User: Which surface does my antibody Fv cover on its target, a stress-response A/B barrel domain-containing protein from Desulfovibrionaceae?

Target: MLKHIVWWTLKDEAEGATGAENGRKMLEMLRGLEGRIPSLRSIDVSMEFLGSTTEPCQIILLSTHDDAEGLKAYAEHPEHMKCVEFIKKIVASRKAIDFIV

Starting Fv: VH: DVQLQESGPSLVKPSQTLSLTCSVTGDSVTSSAWSWIRKFPGNRLEYMGYVTRLGLTGYNPSLKSRISITRDTSKNQYYLDLNSVTTEDTATYYCANLNTGYWGQGTLVTVSA VL: DIVLTQSPATLSVTPGNSVSLSCRASQSINKNLHWYQQKSHESPRLLIKYASKLVSGIPSRFSGSGSGTDFTLSINSVETEDFGMYFCQQVAQLPFTFGGGTKLEIK

Folding the sequences together gives this model.
Amino acid sequence: MLKHIVWWTLKDEAEGATGAENGRKMLEMLRGLEGRIPSLRSIDVSMEFLGSTTEPCQIILLSTHDDAEGLKAYAEHPEHMKCVEFIKKIVASRKAIDFIV
Amino acid sequence: DVQLQESGPSLVKPSQTLSLTCSVTGDSVTSSAWSWIRKFPGNRLEYMGYVTRLGLTGYNPSLKSRISITRDTSKNQYYLDLNSVTTEDTATYYCANLNTGYWGQGTLVTVSA
Amino acid sequence: DIVLTQSPATLSVTPGNSVSLSCRASQSINKNLHWYQQKSHESPRLLIKYASKLVSGIPSRFSGSGSGTDFTLSINSVETEDFGMYFCQQVAQLPFTFGGGTKLEIK
């Protein structure tokens, strides 16, 4: 089982909207990927952070895949690429960790 | 072992709602996305739709006004409702998990007056 | 909808020989293609995912190749338990359409 964690910060304004408005749209788009991408076993997305958070982060994703080939299939999937096209326009920073359990 | 088993009526009258149950064992219905697929006479397969871990759904556009996929997490089941059926809905109906590749045995539903 | 065209409709083979089954998509689906086997009175069995990934527990005589619009399922040294129907399915966009199938039968 491979876990894929990505966290982002957002531009204050982009695409005619605030970072908060864009983040909510991004969250809904990413949550909609489950069921549309068979290599995506699960996806969890949140914009709700506890005060114990130390990293700059406005939206976080945790997805699960069978293995590296499954992650690649997810990354290259047309539905995922539609999300990437929007995310590129609104994101200020991105960090990712991929690990096996 | 994950197993899926379809259940429901084998005969439904035109204009009624076709309702099927998929019972899942060996896994939780809340741990994955689950699909309905049907096979018509003549070996034509049609993807019908899915329900996700969080209850989101996605449907084949050709069925969008007639189809509903729901689940009951306490029974570890998910369901297909297909409204306003015609004889063209006669098929073998399968529940399936596209992530794992597991399918149920299928159940034949005949739509006939 | 993305149309998948499988050919040939029927393929007759002597056990021990090798075969290739074709699936062609009406538009590019990258590698988003799965292959299934379905024997009489059984449910479909997933053989290959993402065009070329062999599913755990499937014999290594099965392999898949292709990307974009043209895909091939190959069976090296066909065994008697391999006879049946084979379907491709695209998983690039909803609805996840299937091909019409290829029947593999004994020559």

Advisor: It covers the target's Glu34–Leu40 loop, the following strand and a stretch from Asp66 to Glu79. Nothing here comes from an experiment; structures and binding effects are all predictions. Numbering is sequential along each chain. HC and LC mark the binder's heavy and light chains, and unmarked residues are the target's.

User: In what direction, if any, would LC p.Leu94Ser move binding?

Advisor: Sharply downward, by prediction. In CDR-L3, leucine grazes Arg36, while the shorter serine makes no lasting contact. HC Tyr50 also loses its hold on Arg36, and HC Asn99 its hydrogen bond to the Pro38 backbone.

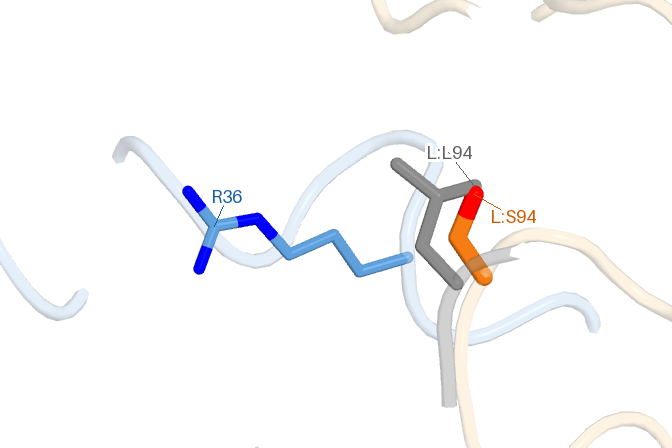
LC p.Leu94Ser near Arg36, with the old side chain gray, the new orange and the target blue. In every panel, a dashed line is a polar contact in that particular model; the discussion ignores those that don't recur across predictions.

User: If HC p.Tyr50Gly were made, would binding suffer?

Advisor: Yes, predicted binding suffers badly. This CDR-H2 tyrosine rests against Gly35 and Arg36, hydrogen-bonding to the latter. Glycine has no side chain to do either, and the variant cannot be placed reliably.

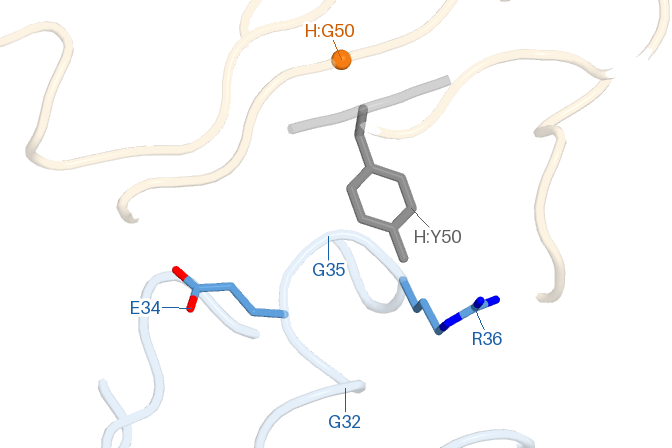
HC p.Tyr50Gly near Glu34, Gly35 and Arg36.

User: Would ordering HC p.Ala33Leu/LC p.Ala92Val give me a better binder?

Advisor: No, a far worse one is predicted. HC Ala33 in CDR-H1 brushes Glu34 and Gly35, and LC Ala92 in CDR-L3 brushes His77–Glu79. Larger side chains may crowd the interface, but no trustworthy complex emerges, and neither substitution can be singled out.

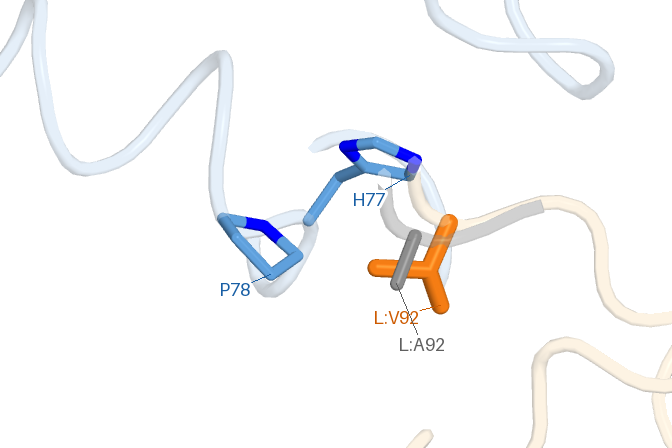
LC p.Ala92Val near His77 and Pro78.

User: Should LC p.Val91Ile/LC p.Leu94Phe be avoided?

Advisor: Not necessarily; the pair is neutral in the model. Isoleucine keeps valine's Pro38 packing and its main-chain hydrogen bond to His77. Phenylalanine meets Arg36 more fully than leucine, without evident benefit.

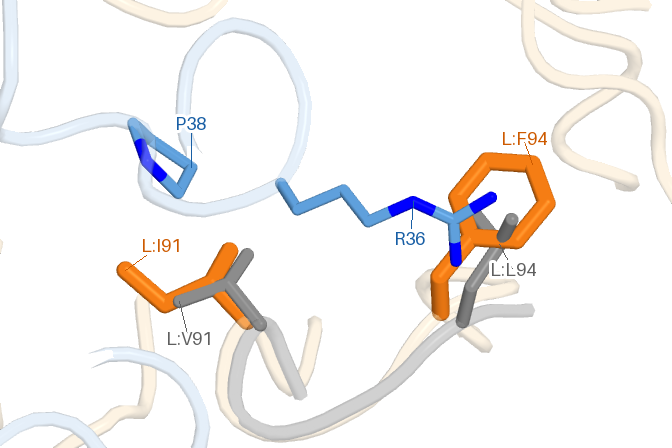
LC p.Val91Ile/LC p.Leu94Phe near Arg36 and Pro38.

User: Should I expect LC p.Leu94Gln to boost binding?

Advisor: Yes, a boost is predicted, and this variant becomes the incumbent. Where leucine only skims Arg36, glutamine lies against it and hydrogen-bonds to the Gly35 backbone. Its length probably delivers a polar tip where serine cannot reach. Meanwhile, LC Phe96 gains packing against Pro38 and HC Leu98 loses it.

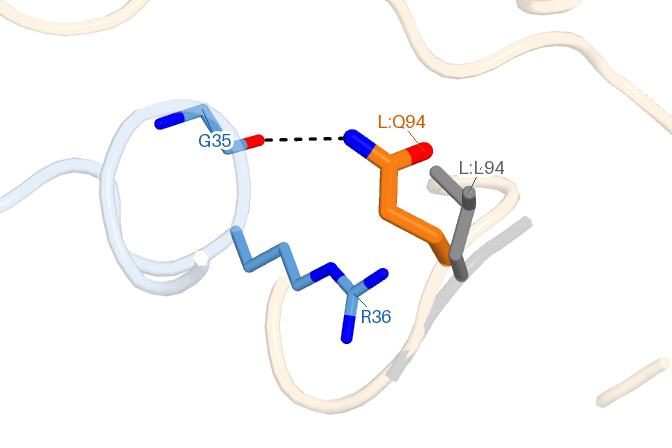
LC p.Leu94Gln near Gly35 and Arg36.

User: Tell me whether HC p.Arg53Glu/LC p.Tyr50Gln affects binding.

Advisor: It seems to: predicted binding weakens greatly, with no dependable docking. HC Arg53 in CDR-H2 forms salt bridges with Glu34 and Asp44, while LC Tyr50 in CDR-L2 covers Ser39 and Ala73. Those acids plausibly repel glutamate, though losing the tyrosine may contribute.

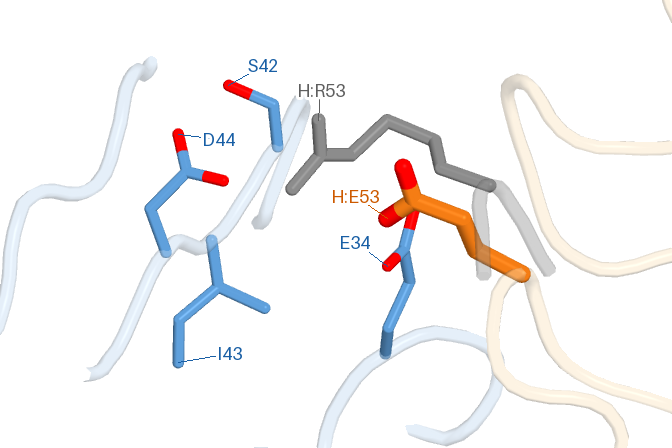
HC p.Arg53Glu near Glu34, Ser42, Ile43 and Asp44.

User: Which way would LC p.Tyr50Ser/LC p.Ala92His move binding?

Advisor: Downward, in the model. Serine gives up tyrosine's Ser39 contact and hardly reaches Ala73. Histidine meets Pro78 more fully than alanine, but HC Arg53 loses its main-chain hydrogen bond to Glu34. Either substitution could be responsible.

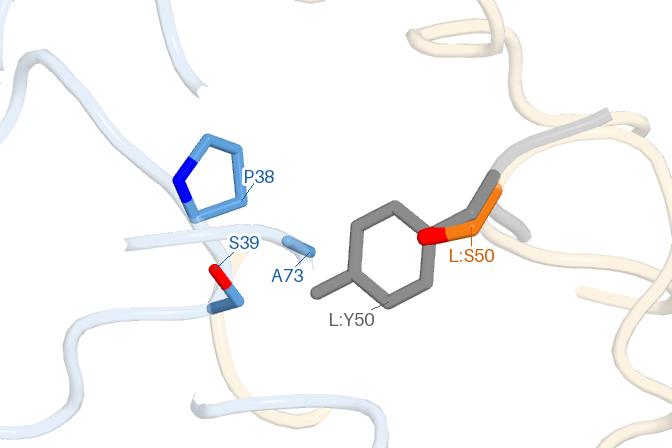
LC p.Tyr50Ser near Pro38, Ser39 and Ala73.

User: Would binding suffer with HC p.Ala33Leu/LC p.Gln94Leu?

Advisor: Yes, a severe loss is predicted, with no reliable binding geometry. The glutamine that bonds to Gly35 is gone, and HC Leu33 may be too bulky beside Glu34 and Gly35.

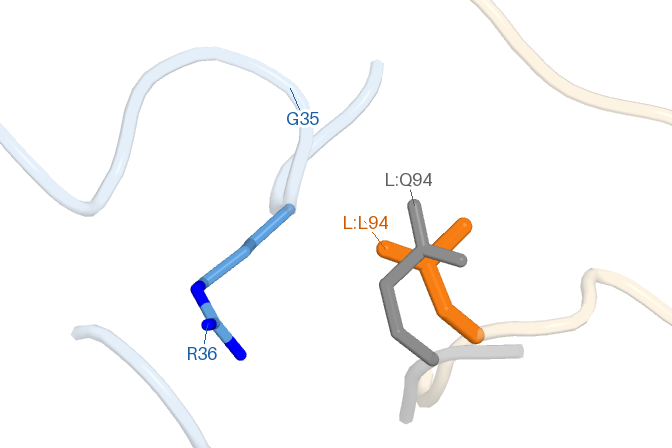
LC p.Gln94Leu near Gly35 and Arg36.

User: Would HC p.Ala33Val give me a better binder than the incumbent?

Advisor: No, an equivalent one is expected. Valine turns alanine's light touch on Glu34 and Gly35 into packing, while HC Asn99 loses a hydrogen bond to the Leu40 backbone, perhaps cancelling the gain. The incumbent keeps alanine.

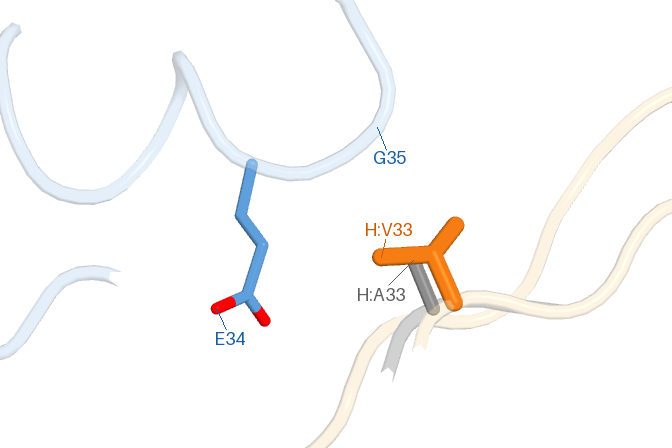
HC p.Ala33Val near Glu34 and Gly35.

User: Should I avoid HC p.Tyr50His/LC p.Tyr50Leu?

Advisor: Yes, predicted binding drops. Histidine retains the Gly35 contact, and leucine retains Ala73 but not Ser39. The smaller side chains may cover the surface less well, though their effects cannot be separated.

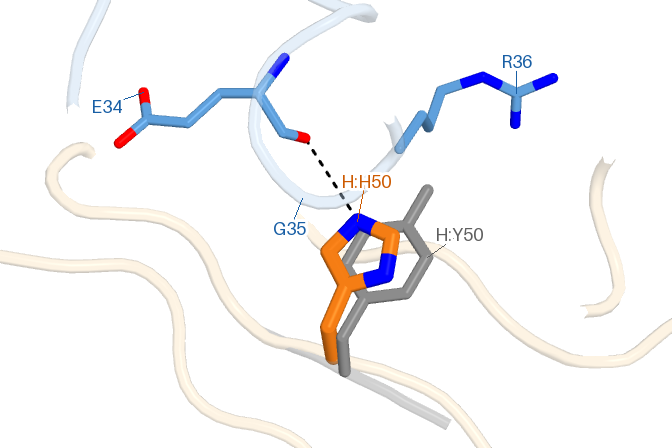
HC p.Tyr50His near Glu34, Gly35 and Arg36.

User: Is HC p.Ala33Val/HC p.Leu98Phe likely to boost binding?

Advisor: Yes, a boost is expected, and both join the incumbent. In CDR-H3, leucine only grazes Pro38, whereas phenylalanine's broad ring spans Gly35, Arg36, Ile37 and Pro38. Valine sits against Glu34 but is neutral alone, which suggests the ring matters more. The gain comes despite losing LC Lys49's salt bridge to Asp66 and HC Arg53's main-chain bond to Glu34.

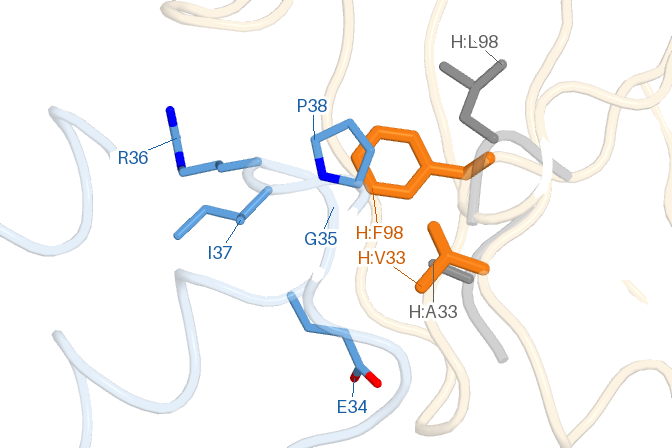
HC p.Ala33Val/HC p.Leu98Phe along Glu34–Pro38.

User: Does HC p.Tyr50Ser/LC p.Lys49Asp affect binding?

Advisor: It seems to: modelled binding weakens. Serine keeps little of tyrosine's Gly35 contact, and aspartate drops the framework lysine's faint touch on Asp66, which it may repel. LC Gln94 also lets go of Gly35 and Arg36, and new contacts elsewhere do not compensate.

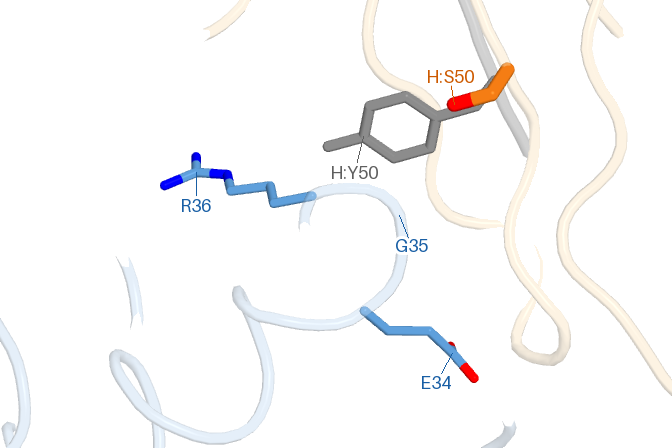
HC p.Tyr50Ser near Glu34, Gly35 and Arg36.

User: In what direction would HC p.Tyr50Asp/LC p.Tyr50Ser move binding?

Advisor: Steeply downward, by prediction. Aspartate scarcely reaches Gly35, and serine loses the packing and hydrogen bond at Ser39, only brushing Ala73. Replacing two large rings with short polar groups probably leaves gaps.

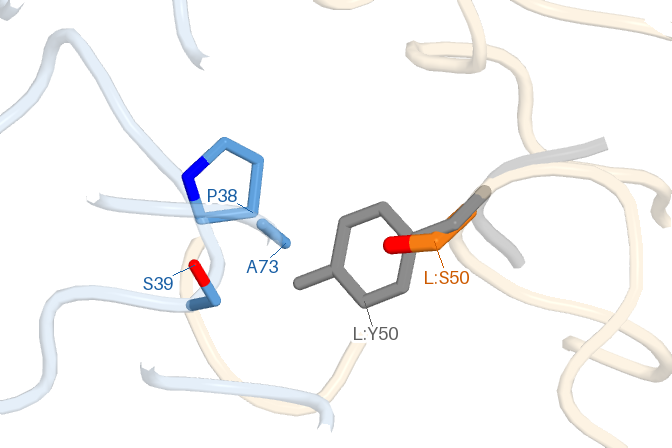
LC p.Tyr50Ser near Pro38, Ser39 and Ala73.

User: If LC p.Ala92Trp were made, would binding suffer?

Advisor: Yes, it is predicted to suffer. Alanine already sits against Pro78 in the incumbent, and tryptophan finds no additional partner. The contacts do not explain the decline.

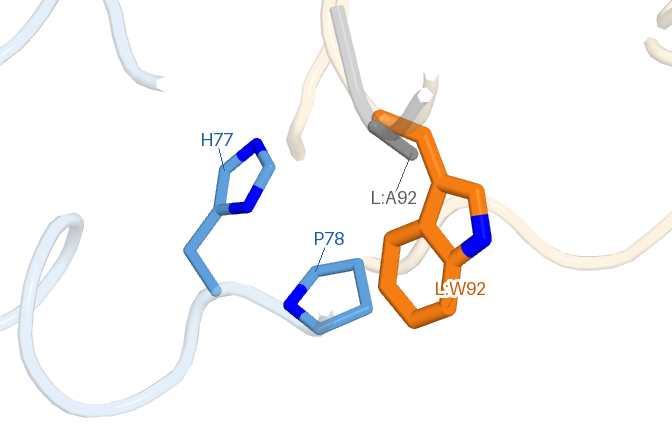
LC p.Ala92Trp near His77 and Pro78.

User: Would ordering LC p.Lys53Arg get me a better binder?

Advisor: No, the model gives an equivalent one. Both CDR-L2 side chains lean on Glu69, and the salt bridge moves from Glu69 to Asp67, apparently an even trade. Lysine stays.

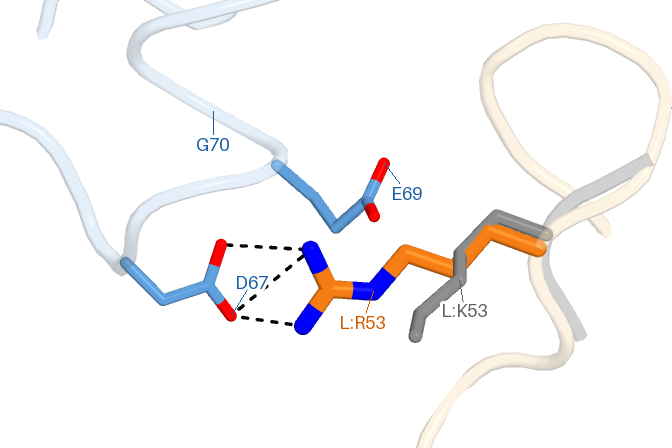
LC p.Lys53Arg near Asp67, Glu69 and Gly70.

User: Should HC p.Leu56Arg/LC p.Tyr50Glu be avoided?

Advisor: No, it boosts predicted binding, and both enter the incumbent. The CDR-H2 leucine has no stable partner, whereas the long, positive arginine reaches Glu28 for a salt bridge. Glutamate keeps tyrosine's Ala73 contact but loses Ser39. The new bridge is a plausible cause, but neither substitution is tried alone.

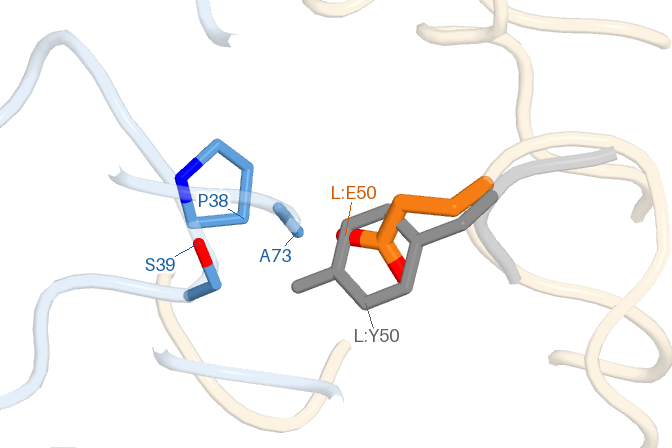
LC p.Tyr50Glu near Pro38, Ser39 and Ala73.

User: Should I expect a boost from HC p.Phe98Leu?

Advisor: No, expect a decline. Packing across Gly35–Pro38 shrinks to a glancing touch on Pro38, and HC Asn99 loses its Leu40 hydrogen bond. This lone reversal shows that phenylalanine contributes to the predicted binding.

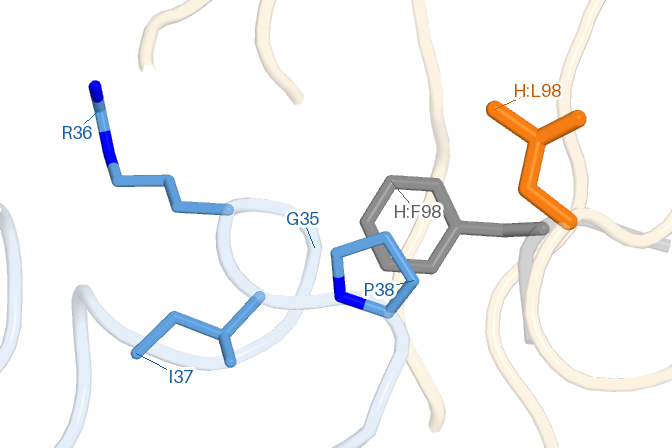
HC p.Phe98Leu along Gly35–Pro38.

User: Tell me whether HC p.Thr52His/HC p.Phe98Tyr affects binding.

Advisor: It seems to: computed binding weakens greatly. Histidine in CDR-H2 meets Glu34 as threonine does. Tyrosine adds hydrogen bonds to the Gly35 and Ile37 backbone but loses the Arg36 packing. Burying a hydroxyl or fitting histidine may be costly, though the contacts hardly explain so large a fall.

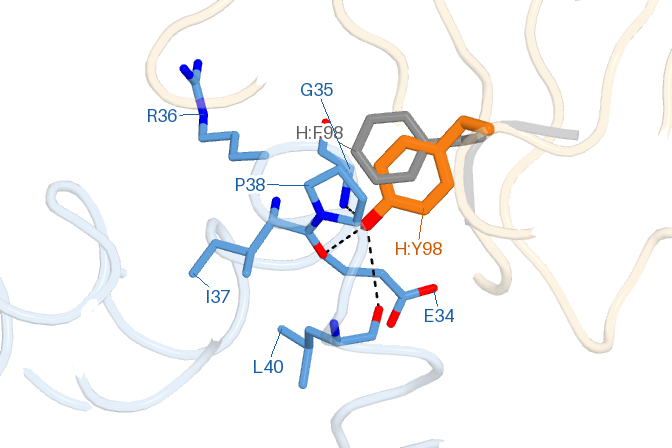
HC p.Phe98Tyr near Glu34–Pro38 and Leu40.

User: Which design is best overall?

Advisor: The incumbent, carrying HC p.Ala33Val/HC p.Leu56Arg/HC p.Leu98Phe/LC p.Tyr50Glu/LC p.Leu94Gln. It is predicted to bind far better than the starting Fv, with a confidently modelled interface.

Final Fv: VH: DVQLQESGPSLVKPSQTLSLTCSVTGDSVTSSVWSWIRKFPGNRLEYMGYVTRLGRTGYNPSLKSRISITRDTSKNQYYLDLNSVTTEDTATYYCANFNTGYWGQGTLVTVSA VL: DIVLTQSPATLSVTPGNSVSLSCRASQSINKNLHWYQQKSHESPRLLIKEASKLVSGIPSRFSGSGSGTDFTLSINSVETEDFGMYFCQQVAQQPFTFGGGTKLEIK

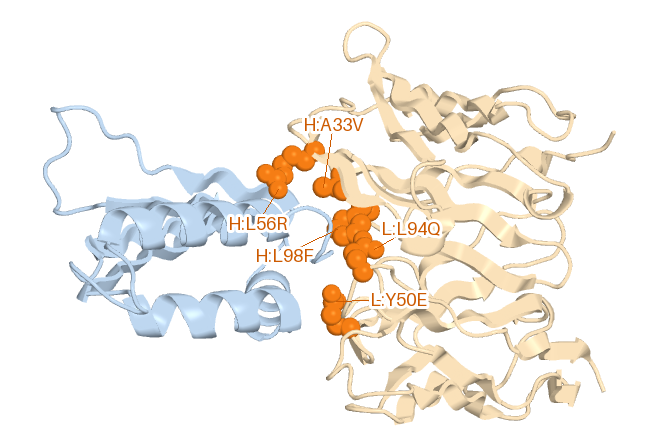
The final complex, with the target pale blue, the binder pale orange and the substituted side chains as orange spheres.

User: What does this target want from a binder?

Advisor: The predictions favor close coverage of its Glu34–Leu40 loop. That means phenylalanine at HC 98 across Gly35–Pro38, tyrosine at HC 50 over Gly35, and a long polar glutamine at LC 94 reaching the backbone. HC Asn99 adds hydrogen bonds to the loop's backbone, while hydrophobic LC Val91 and LC Phe96 flank Pro38.

They also favor positive charge facing the target's acids: HC Arg53 at Glu34 and Asp44, HC Arg56 at Glu28 (favored together with LC Glu50), and lysine or arginine at LC 53 near Glu69.

They disfavor glycine at HC 50, serine at LC 94, leucine at HC 98 and tryptophan at LC 92. Valine is tolerated at HC 33. Leucine there, glutamate at HC 53, serine at LC 50, histidine at HC 52 and tyrosine at HC 98 appear only in losing pairs, so they warrant caution without individual blame.